Substitutions in a minibinder against a Streptomyces roadblock/LC7 protein

The target is a roadblock/LC7 domain-containing protein from Streptomyces.

Target sequence: MSVPAYASVAEILAAVRVNVMGVSGTVLSTVDGLLVAADTESSHPESVAALSASAHSIAWRLAAETGGGALRELVTRSAGRHVVIEAVGERALLTVIGDEGLDMTGLGSELSDAVERLAAILRGDAPA

Starting binder sequence: LEEQRRETIRQLEEHVDDPDWGQVARANIAMLEAVRNDPELLRAAMRVARNGARVARKRVAERQ

Modelled complex:
Amino acid sequence: MSVPAYASVAEILAAVRVNVMGVSGTVLSTVDGLLVAADTESSHPESVAALSASAHSIAWRLAAETGGGALRELVTRSAGRHVVIEAVGERALLTVIGDEGLDMTGLGSELSDAVERLAAILRGDAPA
Amino acid sequence: LEEQRRETIRQLEEHVDDPDWGQVARANIAMLEAVRNDPELLRAAMRVARNGARVARKRVAERQ
């Protein structure tokens, strides 16, 4: 994607990583698991995209089966890592990869801003 | 639609016994069965599953 002088998808993803303690990567993908963009040291962002979509779809089905309505976010807590997956606008997902020091409070506000900006870009309301 | 579901399952079965990717493949197969009677949900689940199978195939090949 050719990006003008405005904040790009890449810049928004990087901002989450640099502004929140403990974030090691961010991945933007479609809800179907296709990679859109990533800011991560991992050589396998496509795997994160595919796995995030699988996990999100199963969690969404679980929320529906238990009467919870629309899924808001999915969080995995592992021994050394936390992963947060949130919907972005129409049909995209933002996946945040954090270590055990992840600042969940700081992530909340920064993630809300990033999701809003990314959704605007994907809708076509802002320069990509 | 049922033919597309069976083809998607065949793609997932390629890796159902893989030590790294098998559980994901099996979970996606289970999802396809769970939603088989809802065409909109089935189509969505098949898209997710096919992309997952493609990624698994790539990662398994890179390992070998």

All structures and changes in binding described here come from computer prediction, and none has been measured in an experiment.

The first mutant, K58R, is predicted to destabilize the complex relative to the starting binder, which serves as the reference until a mutant improves on it. K58, in the binder's third helix, only grazes target E46. Arginine keeps the positive charge, yet the mutant cannot be placed reliably on the target, and so slight a contact does not explain why.

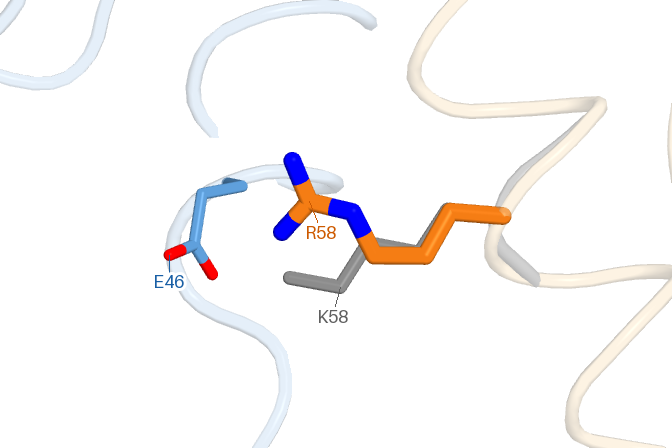
K58R overlaid on the reference pose near target E46, with the old side chain in gray, the new one in orange and target residues in blue. Dashes in these pictures mark polar contacts in a single prediction; only those that persist from model to model count as bonds in the text.

R47E/R54N/K58E is also predicted to destabilize the complex. In the reference, binder R47 forms a salt bridge with target D32, while R54 and K58 brush target L34 and E46. The mutant has no dependable pose. Placing glutamates beside acidic target residues plausibly causes repulsion, although the substitutions cannot be judged separately.

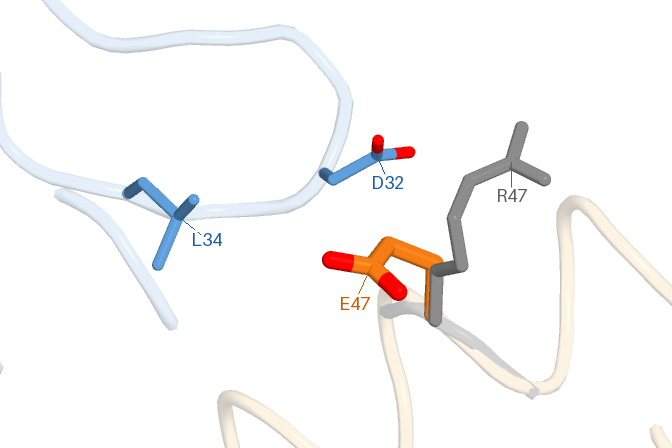
R47E overlaid on the reference pose, with target D32 and L34.

H15F/M31H/L41F/V48I is predicted to stabilize the complex and becomes the reference. In the binder's second helix, H31 keeps methionine's packing against target I58 and R61 and adds a hydrogen bond to target S57. In the third helix, F41 reaches target R61 as well as W60, and I48 covers target D32, A53 and S54 as valine does. Binder position 15 makes no lasting contact either way. Elsewhere, binder N28 gains a hydrogen bond to target S54, and target R61 gains packing from binder V35 and a salt bridge from binder D38. The benefit belongs to the set as a whole.

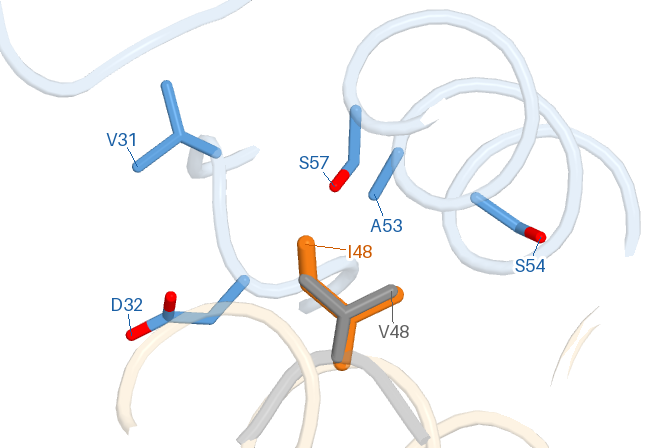
V48I with target V31, D32, A53, S54 and S57.

Q4E/T8V/I48G/K58R is predicted to destabilize the complex greatly, leaving no reliable pose. Binder positions 4 and 8, in the first helix, have no steady contact to lose. Glycine, however, removes the side chain that rests on target D32, A53 and S54, and it also favors helices poorly. K58R alters a residue that now forms a salt bridge with target E46, so either change could contribute.

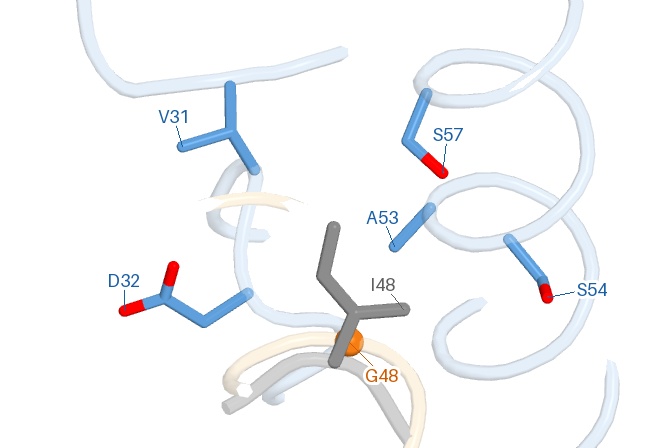
I48G with target V31, D32, A53, S54 and S57.

D20Q is predicted to leave stability essentially unchanged, and the reference stays. At this loop position of the binder, neither aspartate nor glutamine holds a contact with the target, which fits the lack of effect.

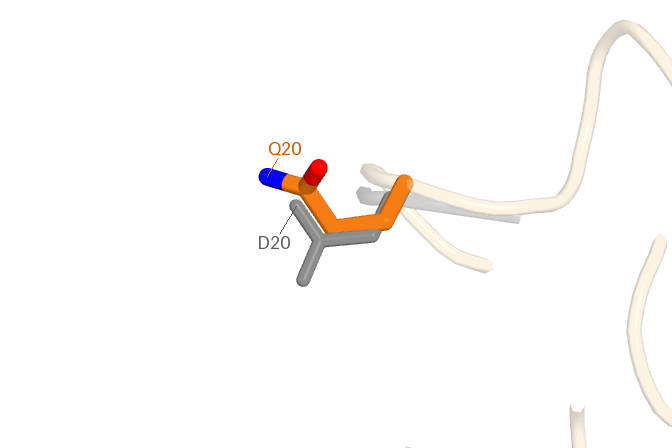
D20Q, with no target residue near enough to be drawn.

With G52Q, the prediction is a destabilized complex. G52, in the binder's third helix, lies just within reach of target A50. Glutamine packs against that residue and hydrogen bonds to target S54, so added contacts need not mean a better design. One possibility is that a long side chain crowds a place where the helices approach closely.

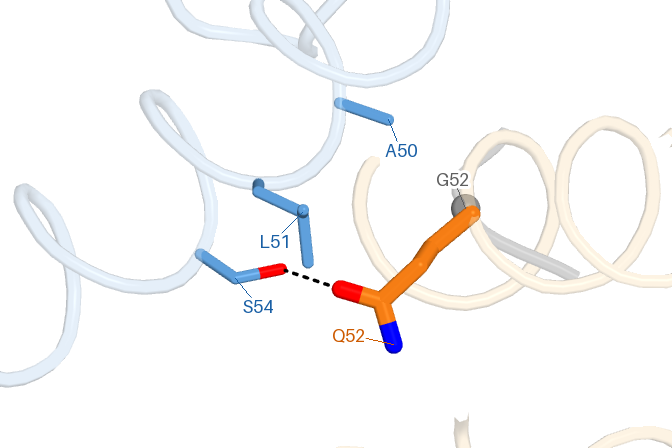
G52Q with target A50, L51 and S54.

I48L is predicted to destabilize the complex severely. The packing of binder I48 on target D32, A53 and S54 gives way to an uncertain pose. Since leucine matches isoleucine in size and is similarly hydrophobic, shape is the likely cause. Isoleucine and the original valine both branch at the beta carbon, next to the backbone, whereas leucine branches one carbon farther out.

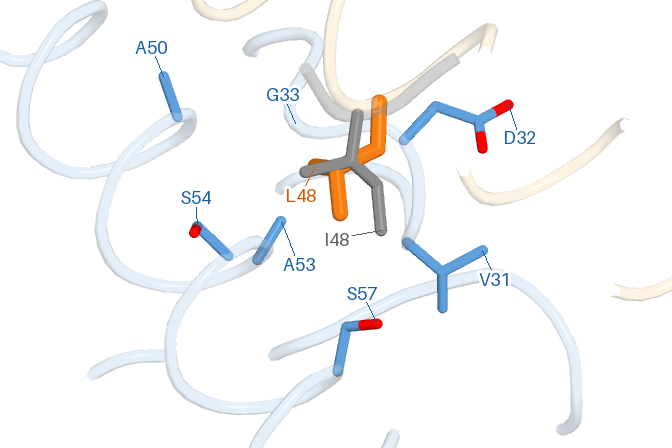
I48L amid target residues including D32, A50, A53 and S54.

D20Q/A34L/V35A is predicted to stabilize the complex, and all three substitutions pass into the reference. In the binder's second helix, L34 reaches target I58, which alanine does not, while A35 gives up valine's contact with target R61. Binder Q20 lightly touches target H44 and S47. The binder also shifts: its W21 trades target L51 for E46, its V24 gains target S47 and A50, and its H31 and F41 lose target R61 and W60, respectively. The new hydrophobic contact is an appealing explanation, given that D20Q alone is neutral, but A34L is not tested by itself.

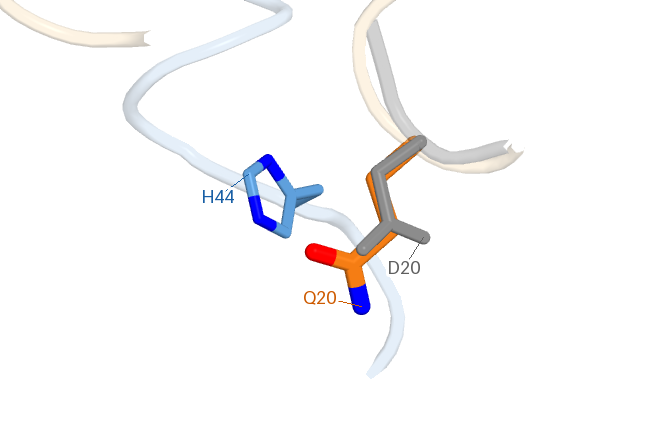
D20Q near target H44, with the previous binder overlaid on the new pose.

A large destabilization is predicted for I48H. In the reference, binder I48 sits against target D32 and A53, and with histidine no trustworthy pose emerges. A flat, polar ring probably fits this spot poorly, in keeping with a preference for a beta-branched aliphatic side chain.

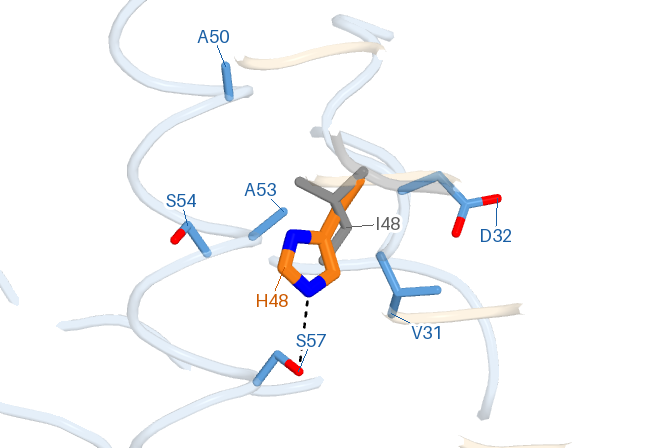
I48H amid target residues including D32, A53 and S54.

W21L/F41Y/N51H is predicted to destabilize the complex strongly, and the binder's placement becomes uncertain. Each substitution alters an interface residue: W21 lies against target E46 and S47, F41 against target R61, and N51 against target L34 while hydrogen bonding to the backbone of target D32. This mutant cannot tell us how the damage is shared.

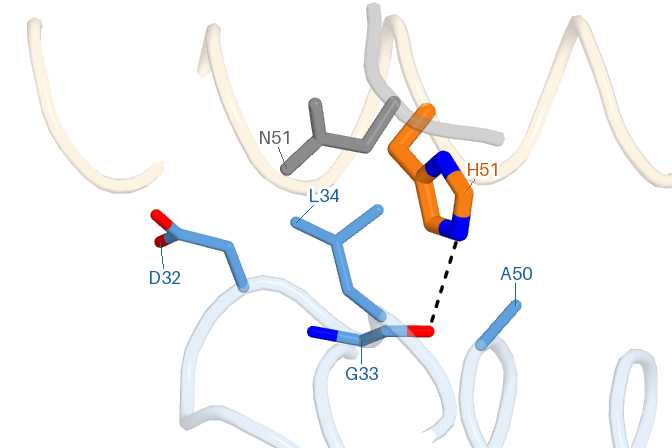
N51H with target D32, G33, L34 and A50.

H31L is predicted to destabilize the complex sharply. Binder H31 packs against target S54 and I58 and hydrogen bonds to S57, whereas leucine only skims target S57 and I58. The pose moves, returning binder W21 from target E46 to L51 and pulling binder V24 off target S47 and A50. Histidine seems to suit this patch because its ring can both cover a hydrophobic side chain and pair with a serine hydroxyl.

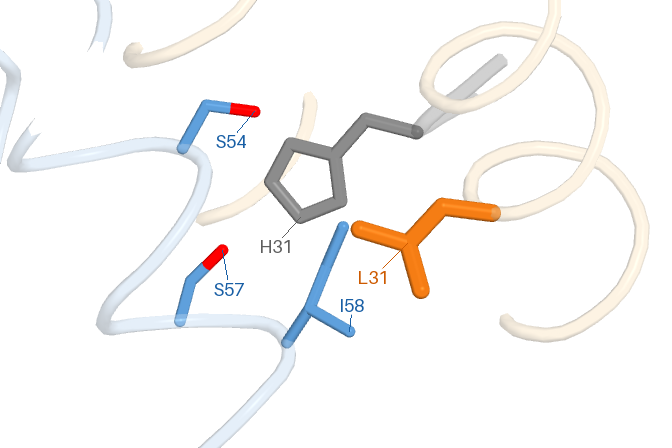
H31L with target S54, S57 and I58.

For D38K/F41Y/R47P, the predicted destabilization is again large. K38, in a binder loop, loses aspartate's salt bridge to target R61, and P47 loses arginine's salt bridge to target D32, which it now scarcely reaches. Binder Y41 still lies against target R61, although the pose shifts. The lost charge pairs are likely contributors, and proline may also distort the third helix.

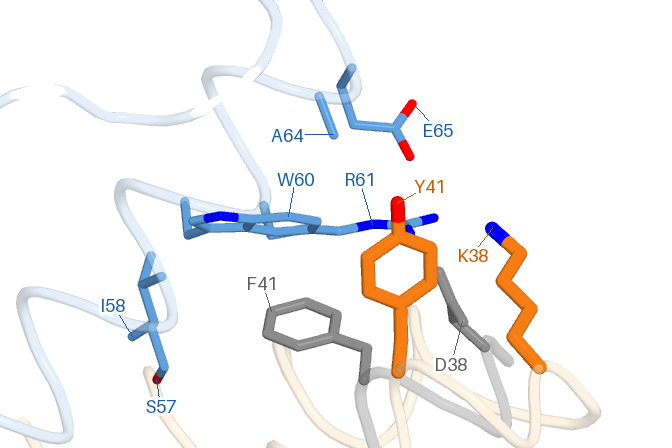
F41Y and D38K with target residues including I58, W60, R61 and E65.

V24N is predicted to destabilize the complex greatly. V24, in the binder's second helix, contacts target S47, A50 and L51. Asparagine keeps only L51 of these and adds a hydrogen bond to target S54. As the binder moves, its L34 leaves target I58, and its W21 and R59 lose their packing and salt bridge with target E46. The hydrogen bond apparently cannot replace the fit of a compact nonpolar side chain.

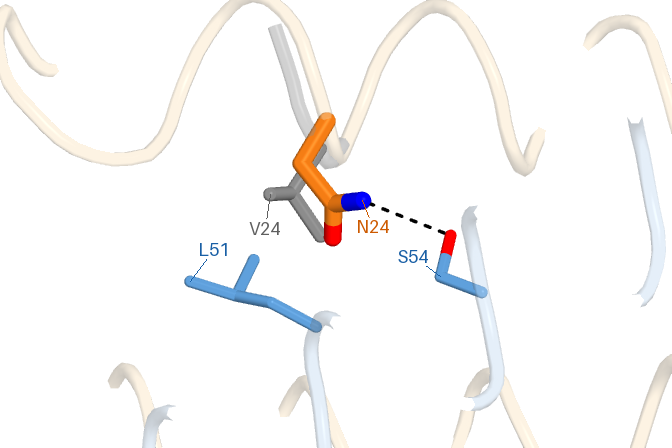
V24N near target L51 and S54, with the previous binder overlaid on the new pose.

N28A is predicted to stabilize the complex, giving a new reference. Binder N28, in the second helix, hydrogen bonds to target S54, while alanine has no steady target contact. Binder H31 now takes over as the hydrogen bond partner of that serine. Shortening one side chain may thus let a neighbor interact better, and alanine's preference for helices may help too.

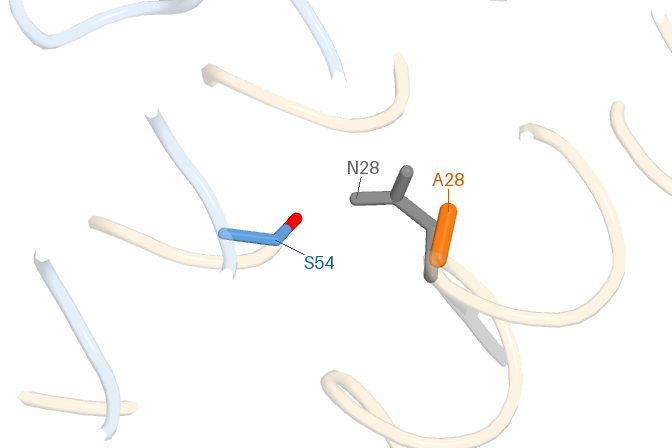
N28A with target S54.

Q20D/H31M/F41E/A44K is predicted to destabilize the complex severely. Binder D20 loses the hydrogen bond and packing that glutamine now has with target H44. M31 keeps target I58 but lacks histidine's hydrogen bonds to target S54 and S57, and E41 loses phenylalanine's packing on target I58 and R61. Binder position 44 merely swaps a glancing contact with target S57 for one with D32. The pose shifts as well, and no single loss can be held responsible.

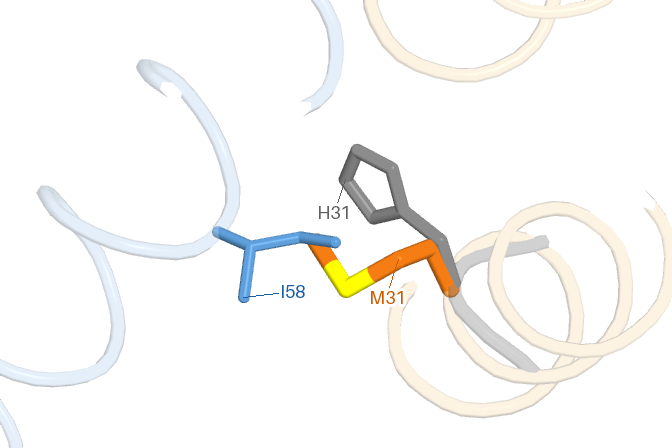
H31M near target I58, with the previous binder overlaid on the new pose.

N51H on its own is predicted to destabilize the complex strongly. Histidine retains the hydrogen bond to the backbone of target D32 and the packing against target L34, and even adds packing on D32. The contacts do not account for the result. It does suggest that N51H could have been enough to spoil W21L/F41Y/N51H.

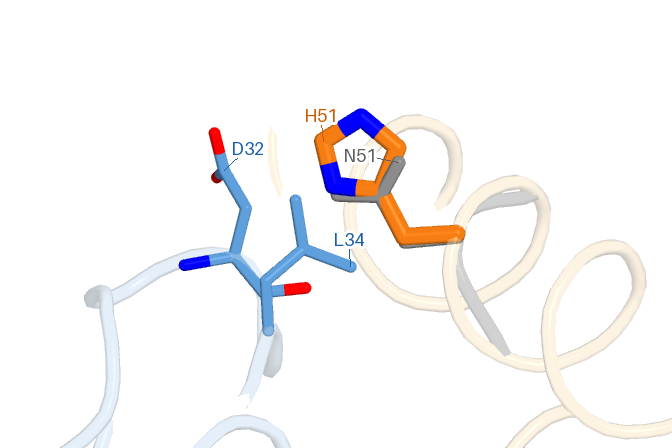
N51H with target D32 and L34.

H31D/F41Y/R47H/R59F brings a large predicted destabilization and no credible pose. It replaces the binder histidine that bonds to target S54 and S57, adds a hydroxyl to the ring lying on target I58 and R61, and removes the arginines paired with target D32 and E46. Every mutant containing F41Y fares badly, but each carries other disruptive changes, so tyrosine's own effect is unknown.

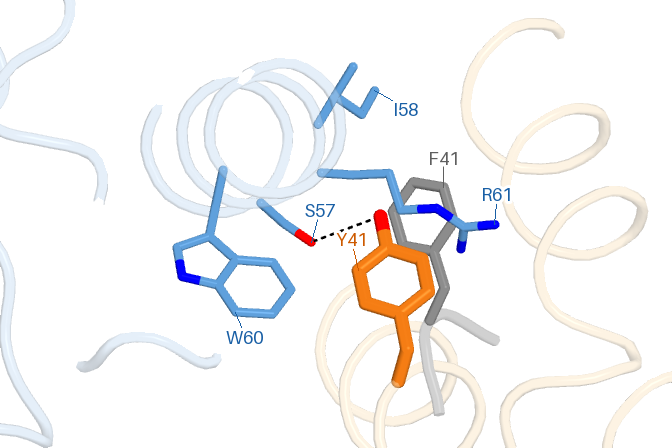
F41Y with target S57, I58, W60 and R61.

E2D/G52A is predicted to stabilize the complex and takes over as the reference. Binder position 2 has no steady target contact before or after, while A52 gains a light touch on target A50. A methyl group may fill a little space and steady the third helix without the crowding suspected for glutamine, though a contribution from E2D cannot be excluded.

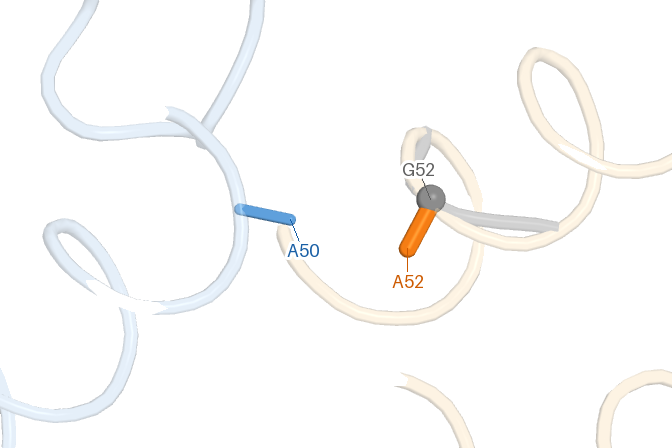
G52A with target A50.

V24E/H31S/D38Y/F41H is predicted to destabilize the complex greatly, with no reliable placement of the binder. It puts a charge where valine meets target S47 and L51, shortens the side chain spanning target S54, S57 and I58, removes the acidic partner of target R61, and makes the ring on target I58 and R61 more polar. Any of these could be costly.

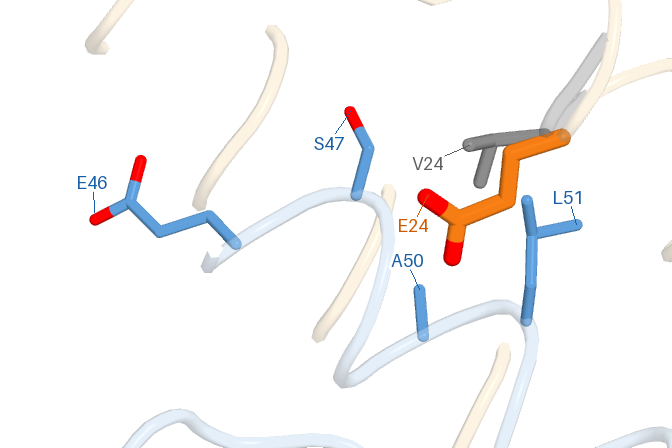
V24E overlaid on the reference pose, with target E46, S47, A50 and L51.

The best design overall is the reference reached with E2D/G52A, which differs from the start by E2D/H15F/D20Q/N28A/M31H/A34L/V35A/L41F/V48I/G52A. It is predicted to form a far more stable complex than the starting binder, and its interface is modelled with confidence.

Final binder sequence: LDEQRRETIRQLEEFVDDPQWGQVARAAIAHLELARNDPEFLRAAMRIARNAARVARKRVAERQ

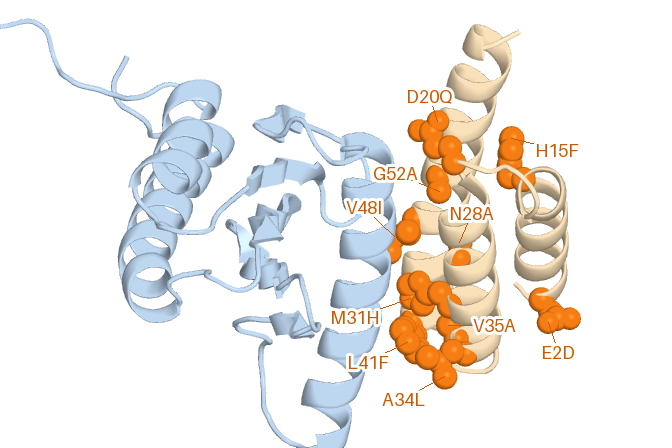
The whole final complex, with the target in pale blue, the binder in pale orange and side chains that differ from the start as orange spheres.

The predictions favor a binder that meets this target with its second and third helices. Along the second, W21 lies on target E46 and S47, a compact nonpolar V24 on target S47 and L51, and a hydrophobic L34 on target I58. Histidine is favored at binder position 31, where it combines packing with hydrogen bonds to target S54 and S57, together with a small alanine at nearby position 28.

Along the third helix, the favored design has an aromatic F41 against target I58 and R61, a beta-branched I48 against target D32 and A53, asparagine at 51 to bond with the backbone of target D32, and a small residue at 52. Binder V55 packs against target E46. Complementary charges complete the interface, pairing binder D38 with target R61, binder R47 with target D32, and binder R59 with target E46.

On the binder, single substitutions argue against asparagine at 24, leucine at 31, leucine or histidine at 48, histidine at 51, glutamine at 52 and arginine at 58. Combined mutants suggest, less directly, that the salt bridges should be preserved. On this surface, neither a conservative substitution nor a new hydrogen bond ensures that predicted stability is maintained.